Substitutions in a minibinder against a bacterial response regulatory domain-containing protein

Target sequence: MDKAILCVDDEKSILDSLKGQLKRNLGHDFIIEQAEDAKEAMEVLEELMLEQDIQVVVIVSDWLMPDIKGDEFLTEVHARWPGIKKILLTGHANVDAVQRLTNNDSLYAMLQKPWQEDELINTIQSGL

Starting binder sequence: HPRTLAETRRLVRDFGRELQARGIIRVSPTLDTVTPLKKGPEARALFQEFFRLWFRLHELRRRAQQ

The predicted pose of the binder on its target:
Amino acid sequence: MDKAILCVDDEKSILDSLKGQLKRNLGHDFIIEQAEDAKEAMEVLEELMLEQDIQVVVIVSDWLMPDIKGDEFLTEVHARWPGIKKILLTGHANVDAVQRLTNNDSLYAMLQKPWQEDELINTIQSGL
Amino acid sequence: HPRTLAETRRLVRDFGRELQARGIIRVSPTLDTVTPLKKGPEARALFQEFFRLWFRLHELRRRAQQ
Repeated sequence: MDKAILCVDDEKSILDSLKGQLKRNLGHDFIIEQAEDAKEAMEVLEELMLEQDIQVVVIVSDWLMPDIKGDEFLTEVHARWPGIKKILLTGHANVDAVQRLTNNDSLYAMLQKPWQEDELINTIQSGL
Repeated sequence: HPRTLAETRRLVRDFGRELQARGIIRVSPTLDTVTPLKKGPEARALFQEFFRLWFRLHELRRRAQQ
């Protein structure tokens, strides 16, 4: 069964950096996919896992965007696919949303932006 | 008076080390990466207290870089 890692961020430069770092370190073993918001991310998850039989094992996300209820996205992902490890890259404080994620045990790890490549890769690999 | 960056970093490091020794979280030596390890209401309350300090540290570090 093919395996994938999904990157979610509304900033293209962040997505490009994530994709480059993940492909360089993990691209032999994992398909690296991306999405620019929660709606696209859900569509990608459904396509990969329900239609293509590809297991998404990790989501790397900065969902703390002003116009998106990102905790609703991650809560829905956890309810449907509790095995996906959710890693947050945070550049903004949203304590209430993080509290909700920790209350339902859906958060695997948090990294502060800017992040170090080796810390991101080690964090992903520890969750596999 | 409000805590300084140095005071906040020390609190995060010390509290993080305590929670890590108790198996409640894992925190990187840089303090940039945090993994919650333990479930339950007591662990959750400690996560929330730790995360408040951790986010404050991030805010202070960002301001100091301006």

Every structure and every verdict on binding here is a computed prediction, not a measurement.

1. With F55V, the first candidate is expected to be a weaker binder than the starting design, which remains the running best. In the binder's second helix, F55 rests against the target's A93, V95, V98 and M110. Valine is probably too short to cover this hydrophobic patch, and the candidate has no reliable modelled pose.

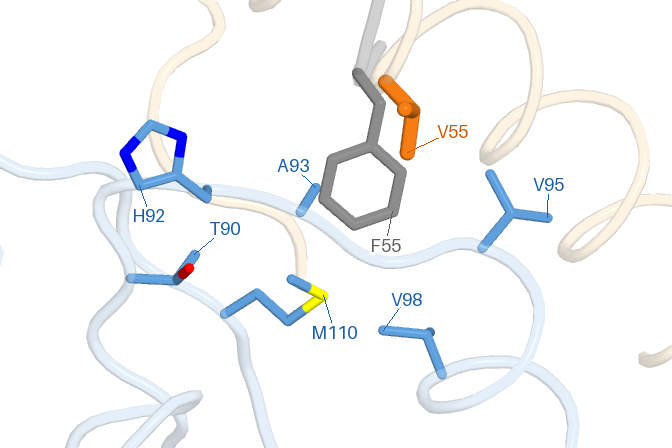
F55V near the target's A93, V95, V98 and M110, with the old side chain gray, the new one orange and target residues blue. Here and below, any dashes link polar atoms that lie close in one sampled model; only those that persist from model to model count as bonds in the text.

2. T33L is also expected to weaken binding and is dropped. On the binder's second strand, T33 lies against the target's L111 and hydrogen-bonds to E119. Leucine has no hydroxyl to offer that carboxylate, a plausible cause, though its placement is too uncertain to show new contacts.

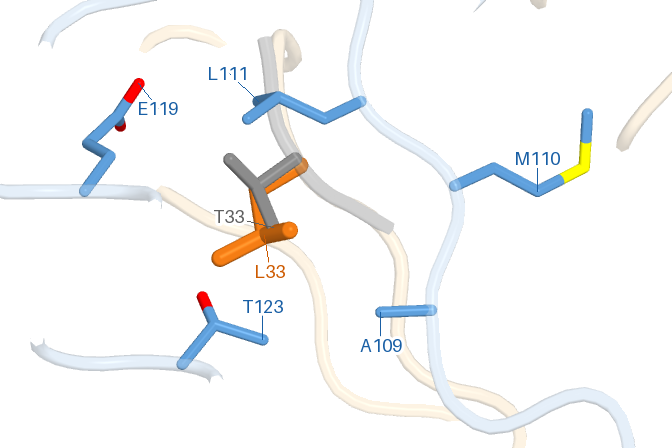
T33L with the target's L111 and E119.

3. R61S leaves predicted binding about the same, so the running best stands. Neither arginine nor serine at this second-helix position makes lasting contact with the target, so there seems little to lose.

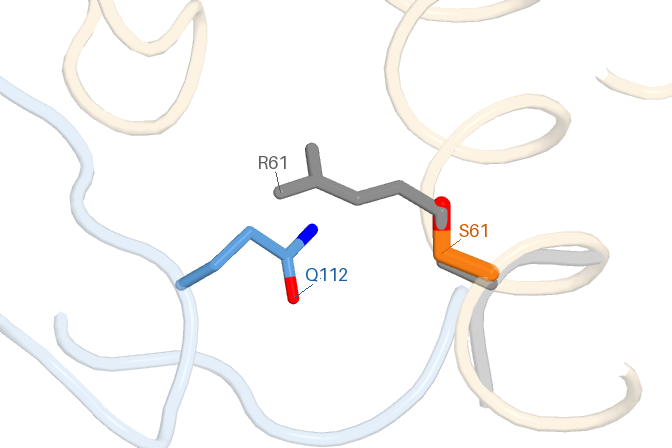
R61S with the target's Q112.

4. A weaker binder is expected from K39I, which is set aside. The binder's loop residue K39 lies against the target's D105, whereas the isoleucine candidate finds no dependable pose. A purely hydrocarbon side chain is probably a poor neighbour for an aspartate.

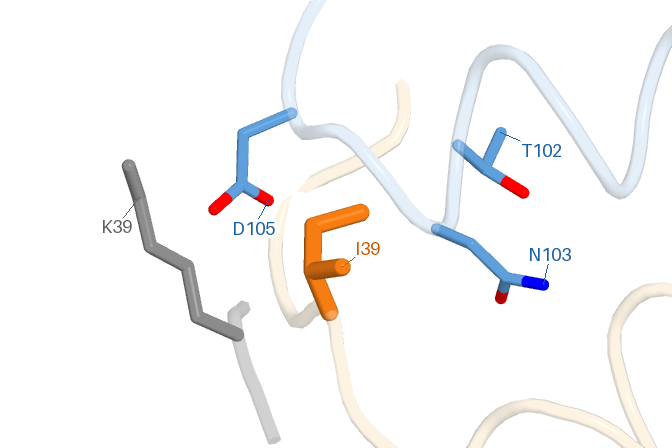
K39I with the target's T102, N103 and D105.

5. The F47I candidate is expected to be a stronger binder and becomes the running best. Both side chains, on the binder's second helix, only graze the target's T102, so the contacts do not explain the gain.

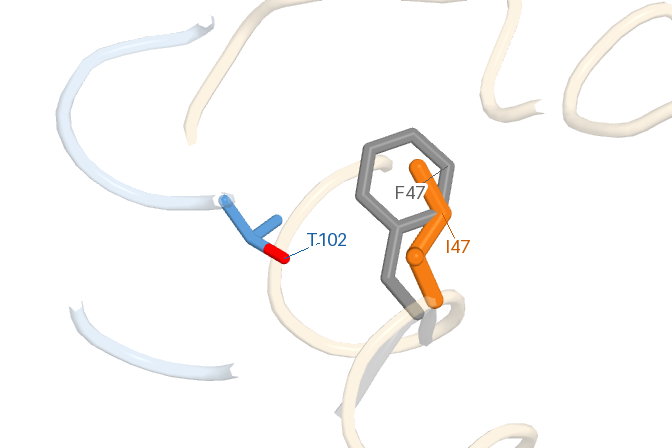
F47I with the target's T102.

6. F51H is expected to make a far weaker binder and is discarded. From the second helix, F51 presses on the target's V98 and M110. Histidine keeps a ring but brings polar nitrogens to this greasy surface, which may be why no convincing pose emerges.

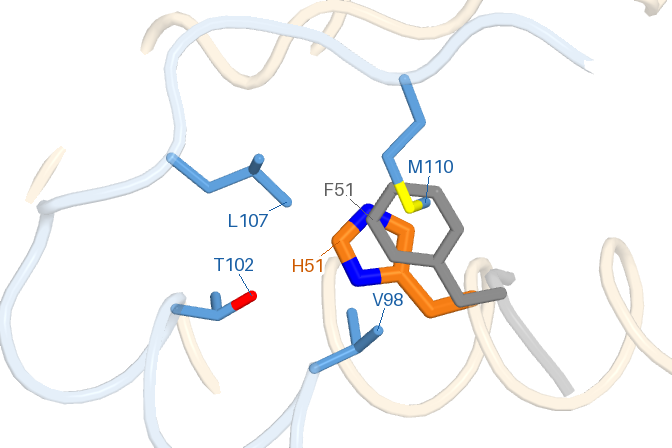
F51H with the target's V98 and M110.

7. Little change in binding is expected from I47V, and the binder keeps I47. Valine brushes the target's T102 just as isoleucine does, suggesting that either small branched side chain will serve.

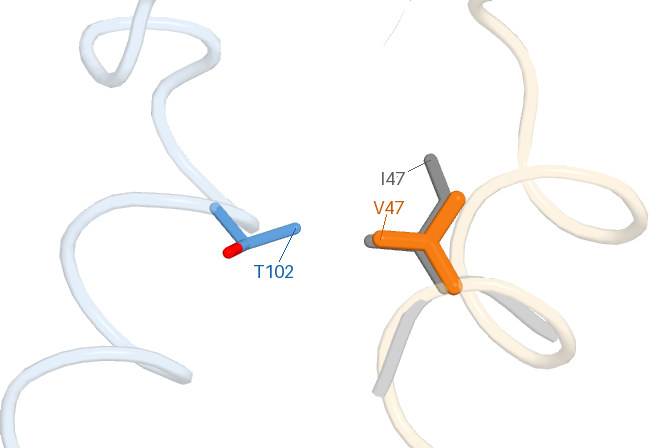
I47V with the target's T102.

8. T35N gives an expected binding strength close to that of the running best and is not adopted. On the second strand, threonine rests against the target's Y108, while asparagine hydrogen-bonds to that residue's backbone. Trading packing for a hydrogen bond appears to come out even.

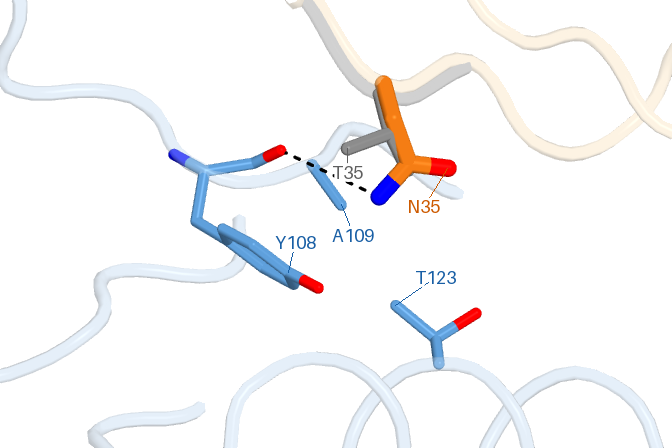
T35N with the target's Y108 and A109.

9. P36V is expected to yield a stronger binder and joins F47I in the running best. Proline, on the second strand, only skims the target's L107, Y108 and A109. Valine packs against Y108 and forms a backbone-to-backbone hydrogen bond with it. Unlike proline, valine has a backbone NH and favors strands, so it probably extends the pairing between the proteins. Elsewhere, the binder's D32 no longer sits close to the target's like-charged E119, which may also help.

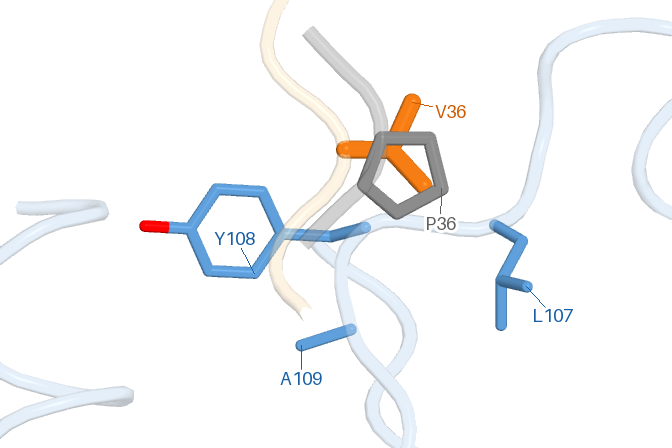
P36V with the target's L107, Y108 and A109.

10. With T35I, predicted binding holds level, and T35 stays. Threonine touches the target's Y108 and A109, while isoleucine touches Y108 and T123. This binder position seems to accept polar and nonpolar side chains alike.

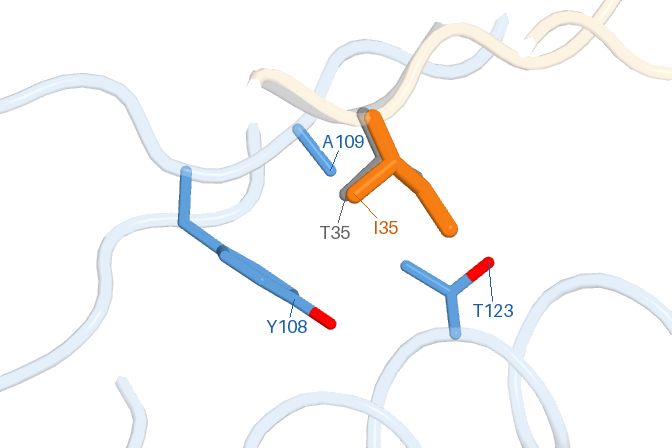
T35I with the target's Y108, A109 and T123.

11. The K39H candidate is expected to bind about as well as the running best, which keeps its lysine. Histidine lies against the target's D105 as lysine does. Since isoleucine fared worse here, polarity may matter more than a full positive charge.

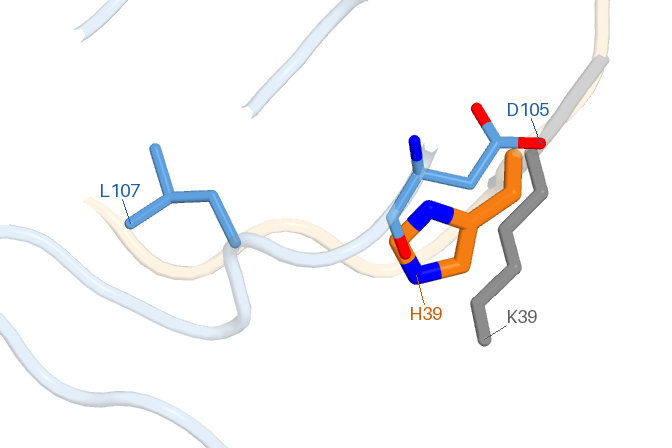
K39H with the target's D105 and L107.

12. F55L makes no appreciable difference to predicted binding and is not carried forward. Phenylalanine covers the target's A93, V95 and V98, and leucine covers A93, N94 and V95. Taken with F55V, this suggests that the position needs hydrophobic reach but can do without an aromatic ring.

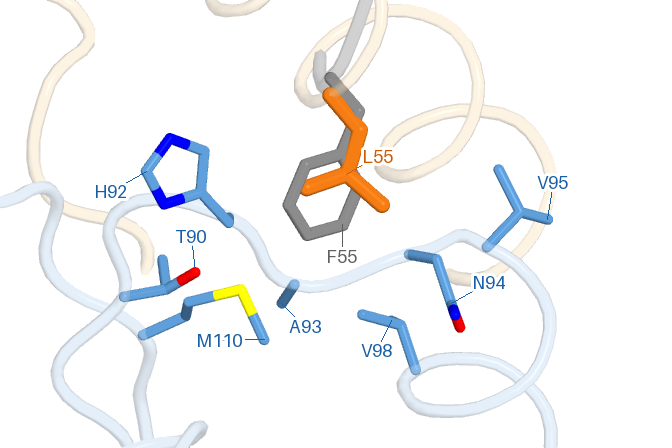
F55L with the target's A93, N94, V95 and V98.

13. Binding is expected to be much the same after R62E, so R62 remains. This second-helix arginine hydrogen-bonds to the backbone of the target's G91, whereas glutamate makes only glancing contact with G91 and H92. The bond apparently contributes little, perhaps because water can replace it.

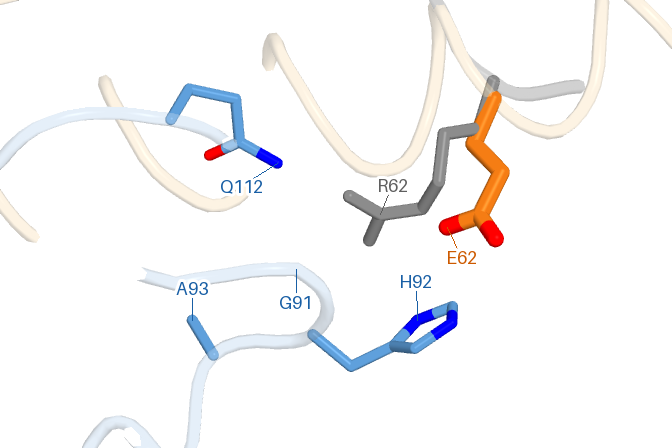
R62E with the target's G91 and H92.

14. Q48R is expected to be neither a stronger nor a weaker binder, and the running best is unchanged. Glutamine, on the second helix, lies against the target's Q99 and hydrogen-bonds to its backbone and to T102 and N103. Arginine keeps hydrogen bonds to Q99 and N103 and packs against Q99 and T102, so it seems to do a similar job on this polar surface.

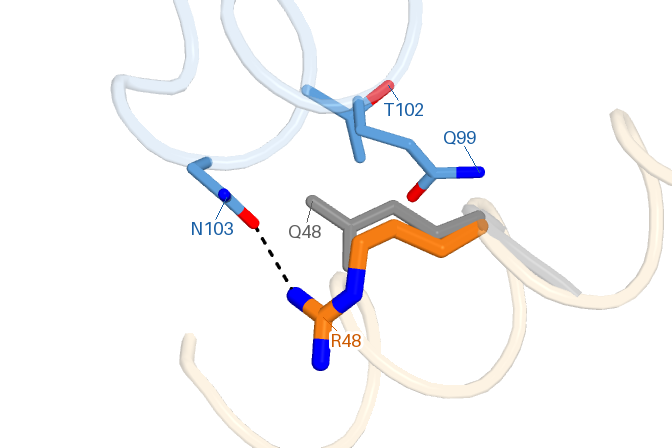
Q48R with the target's Q99, T102 and N103.

15. The S28D candidate is expected to be a weaker binder and is rejected. In the running best, this loop serine only just reaches the target's E119. Aspartate puts a negative charge beside that glutamate, and the binder's T33 loses its hydrogen bond to E119. Repulsion likely unsettles the arrangement.

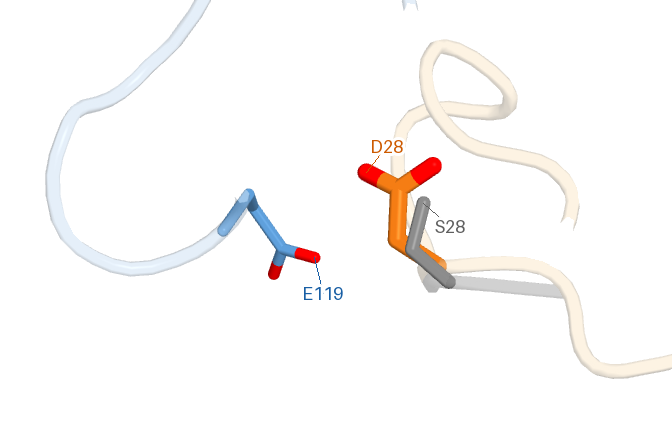
S28D with the target's E119.

16. Together, T35I and Q48N leave expected binding essentially unchanged, and neither is kept. The binder's I35 again touches the target's Y108 and T123 instead of Y108 and A109. N48 packs against Q99 and T102 and retains the hydrogen bond to N103, but gives up those to Q99 and T102. As T35I was neutral alone, those bonds look dispensable.

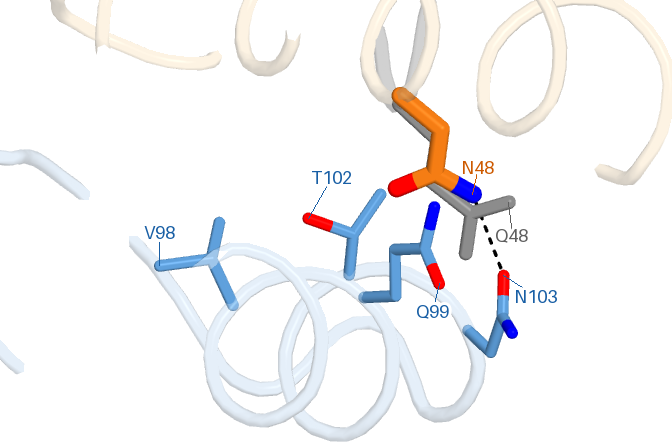
Q48N with the target's Q99, T102 and N103.

17. Combining T33M and R44T is expected to give a weaker binder, so both are dropped. Methionine keeps contact with the target's L111 and reaches L120 and T123, but loses the hydrogen bond to E119. On the second helix, T44 still touches T102 but lacks arginine's contact with N103 and salt bridge to D105. The binder's D32 also returns close to E119. Either substitution could be responsible, although the result echoes T33L.

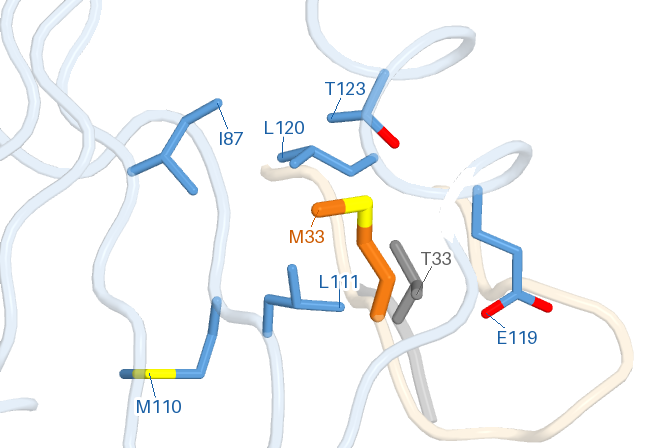
T33M with the target's L111, E119, L120 and T123.

18. A far weaker binder is expected from V34L, and valine stays. Both residues, on the second strand, make the same backbone hydrogen bonding with the target's M110, so the contacts leave the drop unexplained. Leucine's extra length or lower preference for strands might play a part.

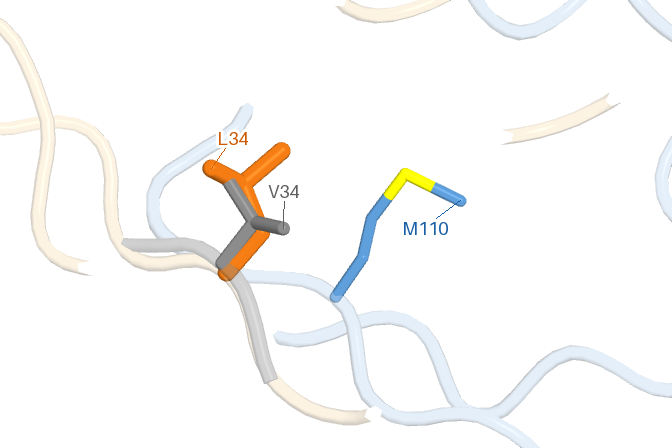
V34L with the target's M110.

19. With D32N and Q48N, the candidate is expected to be a stronger binder, and both substitutions enter the running best. In the binder's loop, N32 keeps aspartate's backbone hydrogen bond with the target's Q112. N48 lies against Q99 and T102 and hydrogen-bonds only to N103, as in candidate 16. Removing a negative charge from the neighbourhood of E119 could help, but neither substitution is tested alone, so the gain belongs to the pair.

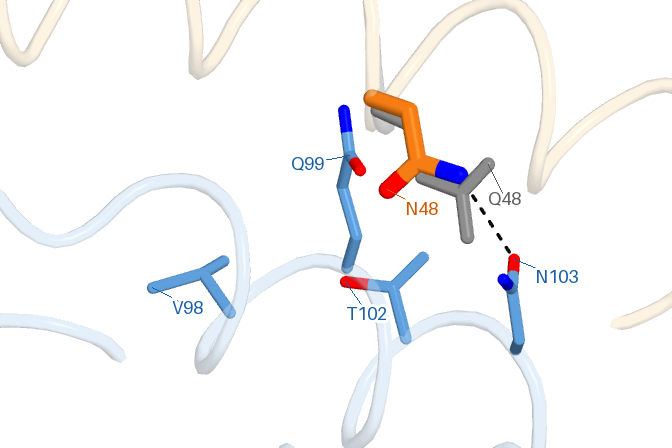
Q48N with the target's Q99, T102 and N103.

The best design overall carries D32N, P36V, F47I and Q48N. It is expected to be a far stronger binder than the starting design, and its interface is predicted with confidence.

Final binder sequence: HPRTLAETRRLVRDFGRELQARGIIRVSPTLNTVTVLKKGPEARALINEFFRLWFRLHELRRRAQQ

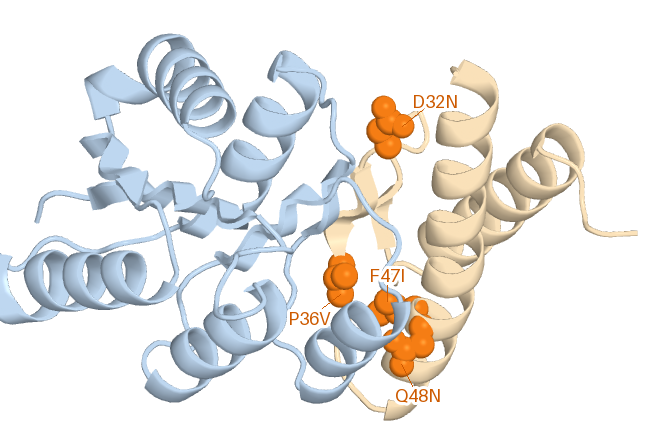
The whole final complex, with the target pale blue, the binder pale orange and the side chains that differ from the start as orange spheres.

The predictions favor a binder that pairs its backbone with the target's Q112, M110 and Y108, through binder positions 32, 34 and 36. Valine is preferred to leucine at 34 and to proline at 36, while position 35 is permissive.

They also favor hydrophobic cover from the second helix. The binder's F51 sits on the target's V98, L107 and M110, and histidine is a poor replacement. Position 55 needs the reach of phenylalanine or leucine over A93 and V95, with valine falling short. W54 lies on T90, M110 and Q112, though it is never varied. At 47, beside T102, isoleucine or valine is preferred to phenylalanine.

Around the target's acidic residues, the predictions favor polar partners. E119 takes hydrogen bonds from the binder's S28, T30 and T33, so aspartate at 28 and leucine at 33 are best avoided, and the best design is uncharged at 32. D105 suits lysine or histidine at 39 rather than isoleucine, and forms a salt bridge with R44, whose worth is not tested separately. Position 48 accepts several polar side chains that hydrogen-bond to N103, while 61 and 62 appear to leave room for change.